Scientist: The target is an NlpC/P60 family protein from Bacillus: MKKYEGKPYKYGGNSPKTGFDCSGLMQWGYGTQGIKLPRTAQDQYNKTTRVEKKALQPGDLVFFKGTVAGKSGITHVGMYIGNNKFYSASNSGVGEASLDSTYWSKYIAGYGRIK

The starting antibody Fv, numbered sequentially along its heavy (HC) and light (LC) chains, is: VH: DVQLQESGPSLVKPSQTLSLTCSVTGDSVSSHAWSWIRKFPGNRLEYMGFVNLNGYTRYNPSLKSRISITRDTSKNQYYLDLNSVTTEDTATYYCANDNFDYWGQGTLVTVSA VL: DIVLTQSPATLSVTPGNSVSLSCRASQSVGKYLHWYQQKSHESPRLLIKYASTLQSGIPSRFSGSGSGTDFTLSINSVETEDFGMYFCQQDHGPNETFGGGTKLEIK

Here is the predicted structure of the unmutated complex.
């Protein structure tokens, strides 16, 4: 996933050639590991096992709500990479972010583990 | 549309607790993060803190143990308590949603003996 | 904390001319830099999110640019309703901070 850091956000994108949105990056990344995730962040939330923050491990998904104006439910997803950081495709492009960021801390909706 | 409205006293004496209410309509307090911001005389803005949809709070370190942000989801309100105020806490206090595209009208609170 | 330094503190302009307002961060904030307008006796109004994303209902004469530490708000052909205070704000760090503001006033 990190080799695509800095690539622009692309709504509906799920490949290195088209660019990524948040759930498309998760789908592609886990697809390369043979794990098939749903296309949308909401469905990825629904398909994963809930995890508490204290039990969070690298590879778990981090889900956010309210990051898209007017949209209800899960609006953003990333992959936890340890040290209170996660990897995602956001408006700043593909890259790392911190769960300590005030921006991201406001929108945390929960965490999920792939079964 | 989301609407926010601050309410509370306009005058507080030094050493007392400043307590404000933000009433929210058009959205649920339990579904989003909600913030308090204040504007001092001289046009300086200070972010005070938030409570998120899970009830997690984070506060400006300059306010440390003096600040508490709470919510009452049954009343669709959230609150600011600022303890041990001084005249330096005189400001216009705003509540705002998570995206900062909806703000209350602001309420001036004067701290004076 | 991440310090945002806005310059100039005051900017005088004749309506119809264009201006640029600067915001510099003490460390990188990526694109998590947002711009607000505040007129006298009003609440702040969100103009730009993520350095360059114009918000709904904001006139197209406003634009934002930059990333990392150096950011610019541009107003093409300033109109009389544009005079007031402008603030930048970051939420990249663990604590949100605002810049000191730029006052845009009639020349």
């Amino acid at each position: 996933m990190k080799k695509y850091e800095g690539k622009p956000y692309k709504y509906g994108g799920n490949s290195p050639k088209t660019g990524f949105d948040c759930s498309g990056l998760m789908q592609w990344g886990y697809g390369t590991q043979g794990i098939k995730l749903p296309r949308t962040a909401q469905d990825q939330y629904n398909k994963t096992t809930r995890v508490e923050k204290k039990a969070l491990q690298p590879g778990d998904l981090v889900f956010f709500k309210g990051t898209v104006a007017g949209k209800s439910g899960i609006t953003h997803v990333g992959m936890y990479i340890g040290n209170n950081k996660f990897y995602s495709a956001s408006n700043s492009g593909v890259g790392e972010a911190s769960l300590d960021s005030t921006y991201w801390s406001k929108y945390i909706a929960g965490y999920g583990r792939i079964k | 549309d989301v609407q926010l409205q601050e309410s509370g006293p306009s005058l507080v004496k030094p050493s007392q607790t400043l307590s404000l209410t933000c009433s929210v309509t058009g959205d649920s307090v339990s579904s989003h993060a909600w913030s308090w911001i204040r504007k001092f005389p001289g046009n300086r803005l200070e972010y005070m803190g938030f409570v998120n949809l899970n009830g997690y709070t984070r506060y400006n370190p300059s306010l440390k143990s003096r600040i508490s942000i709470t919510r009452d989801t049954s009343k669709n309100q959230y609150y600011l308590d600022l303890n041990s105020v001084t005249t330096e806490d005189t400001a216009t206090y705003y509540c705002a949603n998570d995206n900062f595209d909806y703000w209350g009208q602001g309420t001036l609170v004067t701290v004076s003996a | 904390d991440i310090v945002l330094t806005q310059s100039p503190a005051t900017l005088s302009v004749t309506p119809g001319n264009s201006v640029s307002l600067s915001c510099r961060a003490s460390q990188s904030v990526g694109k998590y830099l947002h711009w607000y307008q505040q007129k006298s006796h009003e609440s702040p109004r969100l103009l730009i999110k993520y350095a360059s994303t114009l918000q709904s209902g904001i006139p197209s004469r406003f634009s934002g640019s930059g990333s990392g530490t150096d950011f610019t708000l541009s107003i093409n052909s300033v109109e009389t309703e544009d005079f007031g205070m402008y603030f930048c704000q970051q939420d990249h760090g663990p604590n949100e901070t605002f810049g000191g503001g730029t006052k845009l006033e009639i020349k």

Colleague: Every structure and binding outcome here is predicted, not measured.

Scientist: What does HC p.Arg58Lys do in CDR-H2?

Colleague: It ranks higher than the start and becomes the incumbent. Lysine keeps the hydrogen bond to the backbone of target Asp100, but gives up arginine's salt bridge and packing there, and its bond to target Ser105. These losses don't explain the gain.

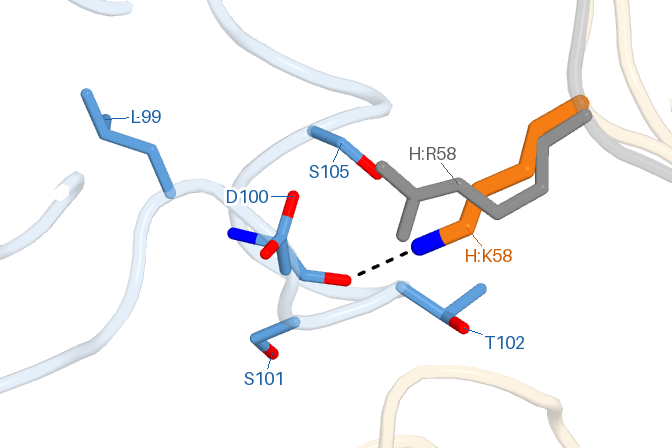
HC p.Arg58Lys near target Asp100 and Ser105, with the old side chain gray, the new one orange and target residues blue. The close-ups each come from a single predicted structure, whose polar contacts are dashed; the description keeps to bonds found in a majority of the models.

Scientist: And HC p.Asn52Arg, in the same loop?

Colleague: Predicted affinity is essentially unchanged, so the incumbent stays. Like asparagine, arginine bonds to the backbone of target Ser105 and rests against Lys106. It also reaches target Ile108, but HC Asn54 loses its bond to that backbone and LC Asn95 its bond to target Thr102, perhaps cancelling the benefit.

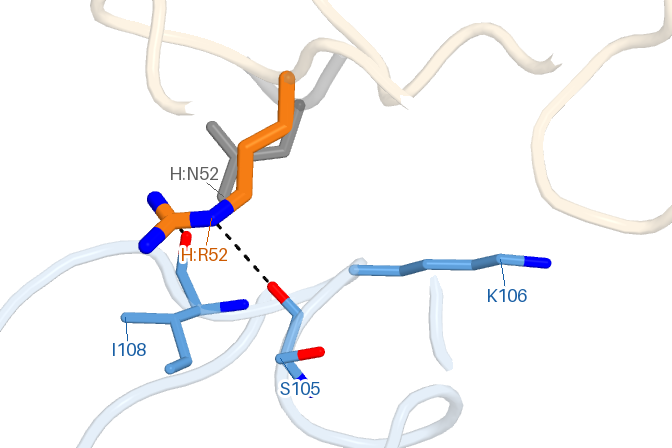
HC p.Asn52Arg with target Ser105, Lys106 and Ile108.

Scientist: What about HC p.Ala33Glu + HC p.Asn99Trp + LC p.Tyr32Thr?

Colleague: That candidate ranks far lower and cannot be placed reliably. In the incumbent, these positions meet the target helix at Lys106, Tyr107, and Tyr103 with Trp104, respectively. Added HC bulk or the lost LC ring could spoil that fit.

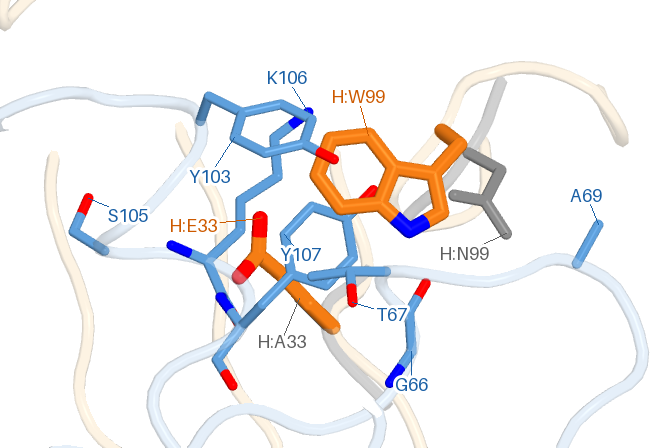
HC p.Ala33Glu + HC p.Asn99Trp overlaid on the earlier pose, near target Lys106 and Tyr107.

Scientist: How does HC p.Ala33Met + HC p.Phe50Pro + LC p.Tyr32Phe fare?

Colleague: Predicted affinity is much lower, with no dependable binding geometry. HC Phe50 lies against target Thr102, Ser105 and Lys106. Proline removes that aromatic surface and may distort the backbone, though the other substitutions could contribute.

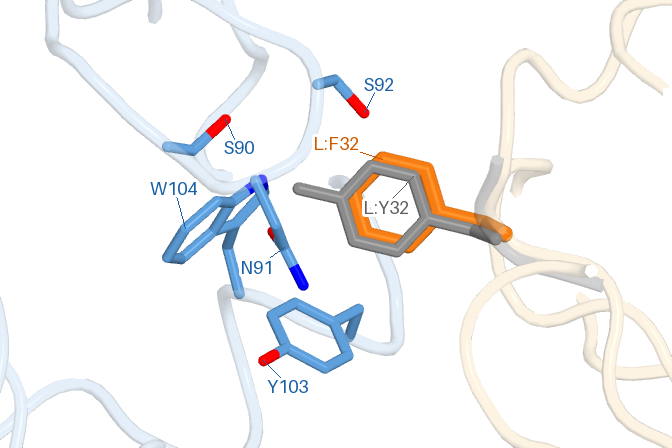
LC p.Tyr32Phe overlaid on the earlier pose, near target Tyr103 and Trp104.

Scientist: And HC p.Ser35Tyr + HC p.Asn52Asp + HC p.Asn99Ser?

Colleague: It ranks far lower, and its contacts are uncertain. The original asparagines bond to the target's Ser105 backbone and Tyr107, while HC Ser35 only grazes target Lys106. Disturbed bonds or crowding by tyrosine are both plausible.

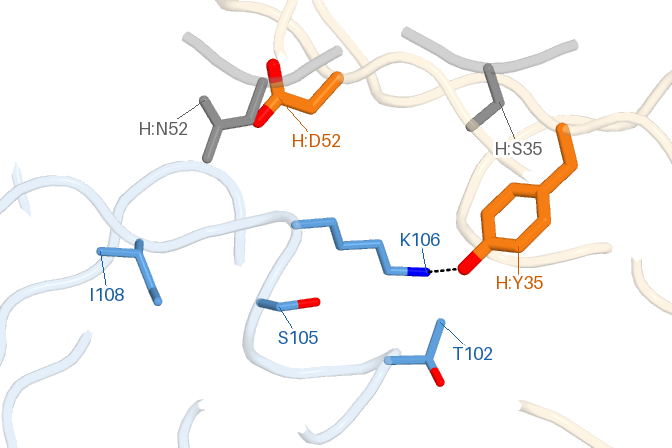
HC p.Ser35Tyr + HC p.Asn52Asp near target Ser105 and Lys106.

Scientist: What comes of HC p.Ser35Arg + HC p.Asp98Thr + LC p.Gly93Gln?

Colleague: Much lower predicted affinity, without a trustworthy pose. In the incumbent, HC Asp98 contacts target Tyr107, and the LC Gly93 backbone bonds to target Thr102. Adding arginine while removing an acid may also make the surroundings too positive for target Lys106.

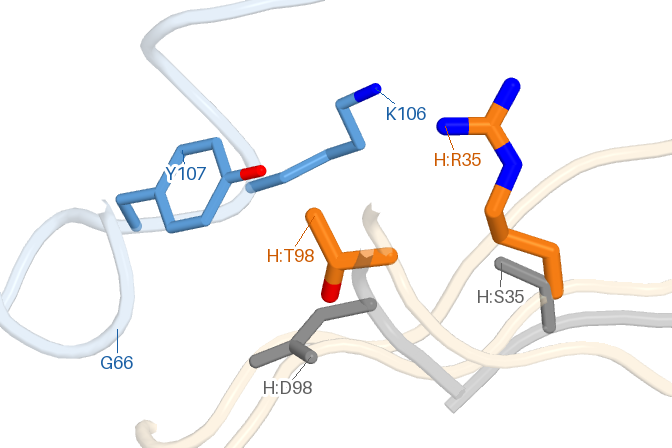
HC p.Ser35Arg + HC p.Asp98Thr near target Gly66, Lys106 and Tyr107.

Scientist: How about HC p.Phe50Leu + HC p.Phe100Trp?

Colleague: This pair ranks lower, and its placement is unclear. Leucine replaces the ring lying against the target helix, while tryptophan enlarges a CDR-H3 residue that only brushes target Lys106. Either might upset the packing.

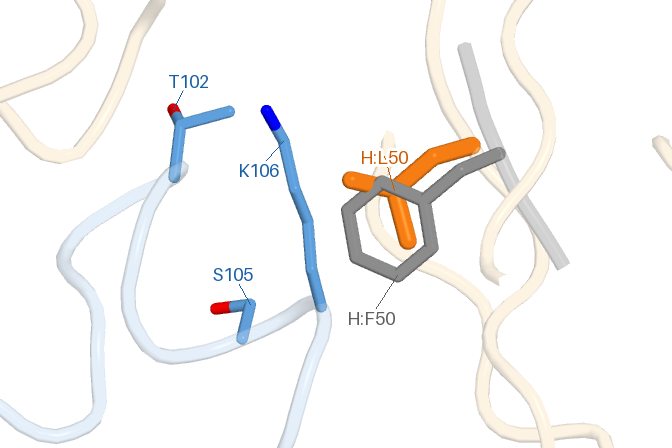
HC p.Phe50Leu with target Thr102, Ser105 and Lys106.

Scientist: And HC p.Leu53Met + HC p.Tyr56Phe + LC p.Asn95Leu?

Colleague: It ranks about level, so the incumbent stands. Methionine keeps leucine's contacts with target Lys65 and Ala109 and adds Tyr107 and Ile108. HC position 56 hardly engages the target either way, and LC Leu95 loses the backbone bond to target Thr102. The effects may offset each other.

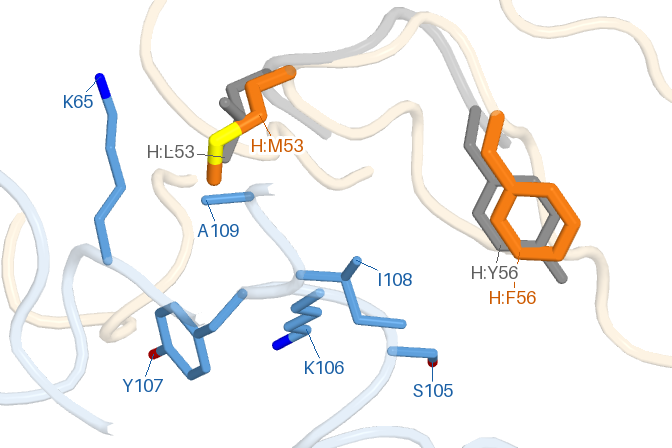
HC p.Leu53Met + HC p.Tyr56Phe near target Lys65, Ser105, Ile108 and Ala109.

Scientist: What does LC p.Pro94Lys do in CDR-L3?

Colleague: Predicted affinity barely moves, and proline stays. Lysine settles against target Asp100 without a salt bridge. Target Thr102 gains a hydrogen bond from LC Glu96 but loses bonds from the backbone at LC positions 93 to 95.

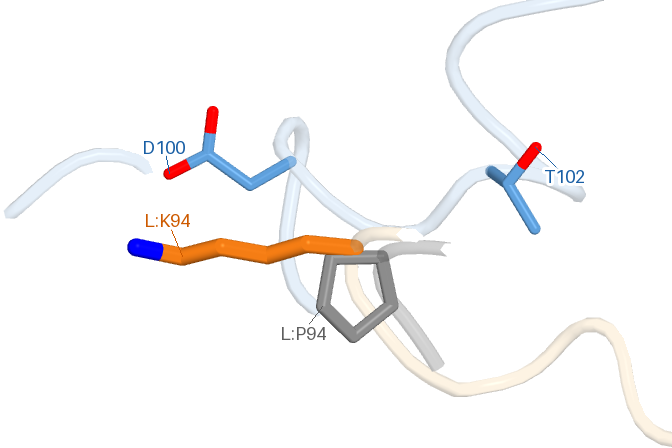
LC p.Pro94Lys with target Asp100 and Thr102.

Scientist: What about HC p.Asn52Arg + HC p.Asn99Lys + LC p.Lys31Arg?

Colleague: Predicted affinity is higher, and all three carry forward. HC Lys99 keeps the bond to target Tyr107 and reaches the backbone of Gly66 in a neighboring target loop. HC Arg52 again takes over the bond to target Ile108, while LC position 31 goes from marginal contact to nothing steady. Since the HC arginine was neutral alone, lysine's reach is a plausible cause, though it isn't isolated.

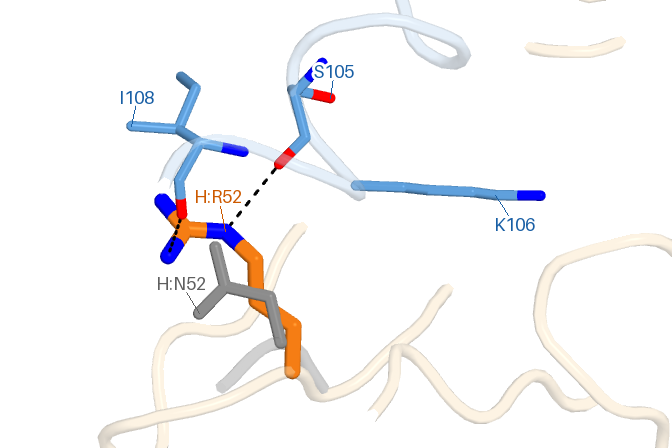
HC p.Asn52Arg beside target Ser105, Lys106 and Ile108.

Scientist: And LC p.Tyr32His + LC p.Tyr50Phe?

Colleague: This candidate ranks higher and becomes the incumbent. Both new rings, in CDR-L1 and CDR-L2, still lie against target Tyr103, although phenylalanine gives up a hydrogen bond to it. Ring packing seems to matter more than the hydroxyls, but the contacts leave the improvement unexplained.

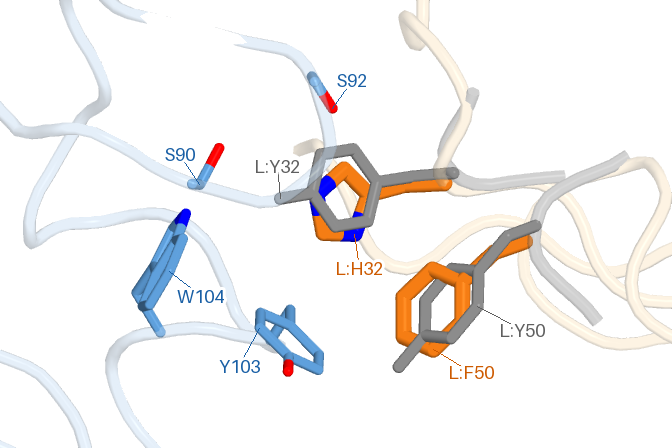
LC p.Tyr32His + LC p.Tyr50Phe near target Tyr103 and Trp104.

Scientist: How does HC p.Ala33Asp + HC p.Phe50Trp + LC p.Pro94Arg compare?

Colleague: It ranks far lower, with no reliable arrangement on the target. HC Ala33 and Phe50 both touch target Lys106, so larger replacements may crowd it, despite aspartate's complementary charge. Replacing the lightly contacting proline could also loosen CDR-L3.

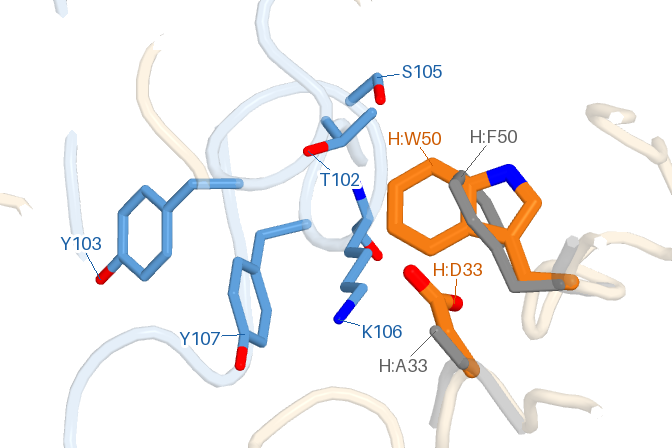
HC p.Ala33Asp + HC p.Phe50Trp overlaid on the earlier pose, near target Ser105 and Lys106.

Scientist: And LC p.Asp91Lys + LC p.Pro94Glu?

Colleague: Predicted affinity is far lower. LC Lys91 retains aspartate's backbone bond and packing with target Tyr103, but brings positive charge near target Lys106. LC Glu94 presses against acidic target Asp100, which proline only skims. Repulsion at either site is a likely cause.

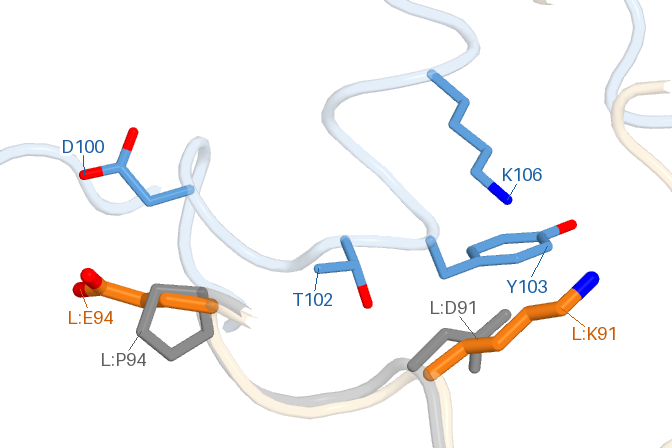
LC p.Asp91Lys + LC p.Pro94Glu near target Asp100, Tyr103 and Lys106.

Scientist: What happens with LC p.Gly93Asn + LC p.Pro94Val?

Colleague: It ranks lower. Both positions gain backbone bonds to target Thr102, and valine sits against target Asp100, so the contacts don't account for the drop. Glycine and proline may better support this loop's shape.

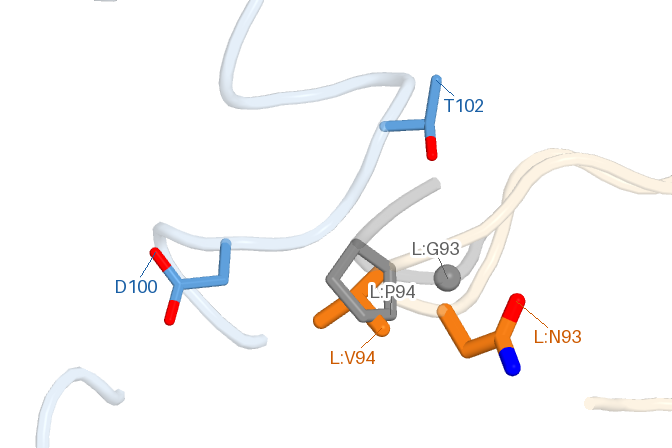
LC p.Gly93Asn + LC p.Pro94Val with target Asp100 and Thr102.

Scientist: And HC p.Ala33Ser + HC p.Leu53Ser + LC p.Glu96Ala?

Colleague: Higher predicted affinity makes this the incumbent. HC Ser33, in CDR-H1, stays small, keeps its contact with target Lys106 and adds a bond to that backbone. HC position 53 remains peripheral. LC Ala96 gives up the salt bridge to target Lys106 but bonds through its backbone to target Thr102, which HC Tyr47 and LC Asp91 now also touch. A closer fit may outweigh the lost charge pair, though no substitution earns the credit alone.

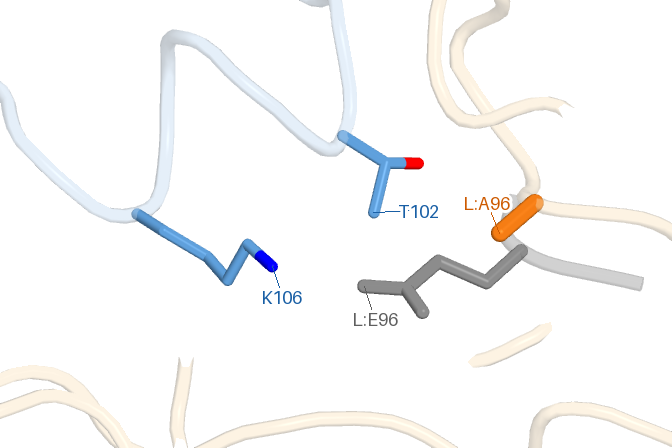
LC p.Glu96Ala with target Thr102 and Lys106.

Scientist: What about HC p.Lys58Arg + LC p.His92Ser + LC p.Gly93Val?

Colleague: That ranks much lower, and its pose is unresolved. In the incumbent, these positions bond to target Asp100, Ser101 and Thr102, respectively. Arginine already ranks below lysine at HC position 58, and branched valine may strain the backbone where glycine fits.

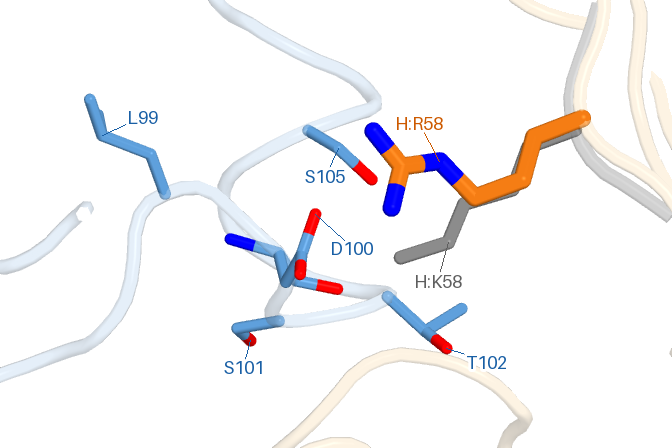
HC p.Lys58Arg overlaid on the earlier pose, near target Asp100 and Ser105.

Scientist: Which design ranks highest overall?

Colleague: The one carrying HC p.Ala33Ser + HC p.Asn52Arg + HC p.Leu53Ser + HC p.Arg58Lys + HC p.Asn99Lys + LC p.Lys31Arg + LC p.Tyr32His + LC p.Tyr50Phe + LC p.Glu96Ala. It ranks far higher than the start, with moderate confidence in its predicted interface: VH: DVQLQESGPSLVKPSQTLSLTCSVTGDSVSSHSWSWIRKFPGNRLEYMGFVRSNGYTKYNPSLKSRISITRDTSKNQYYLDLNSVTTEDTATYYCANDKFDYWGQGTLVTVSA VL: DIVLTQSPATLSVTPGNSVSLSCRASQSVGRHLHWYQQKSHESPRLLIKFASTLQSGIPSRFSGSGSGTDFTLSINSVETEDFGMYFCQQDHGPNATFGGGTKLEIK

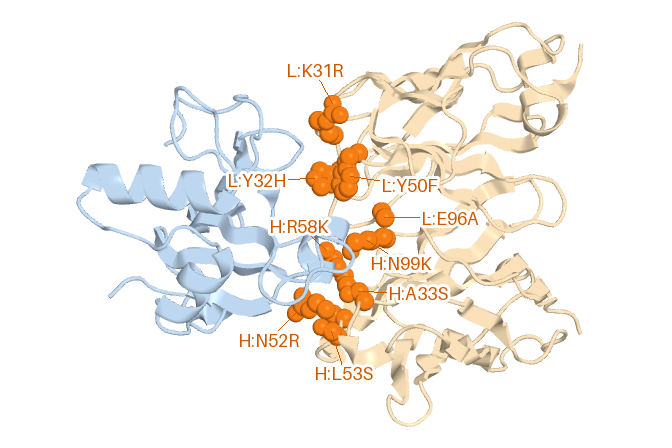
The final complex, with the target pale blue, the binder pale orange and side chains that differ from the start as orange spheres.

Scientist: So what does this target want from a binder?

Colleague: The predictions favor a close fit around the target helix from Thr102 to Tyr107. That means rings at LC positions 32 and 50 against target Tyr103, with HC Phe50 and a small residue such as HC Ser33 against target Lys106. Long hydrogen-bond donors, HC Arg52, Lys58 and Lys99, reach the target backbone at Ser105, Asp100 and Gly66. CDR-L3 holds target Ser101 to Tyr103 largely through its own backbone, and ranks best with LC Asp91, Gly93, Pro94 and Ala96.

They disfavor like charges beside target Asp100 or Lys106, bulk at HC positions 33 and 35, and replacing HC Phe50 or LC Gly93, though each warning rests on combined substitutions. Extra contacts and salt bridges do not by themselves mean higher predicted affinity.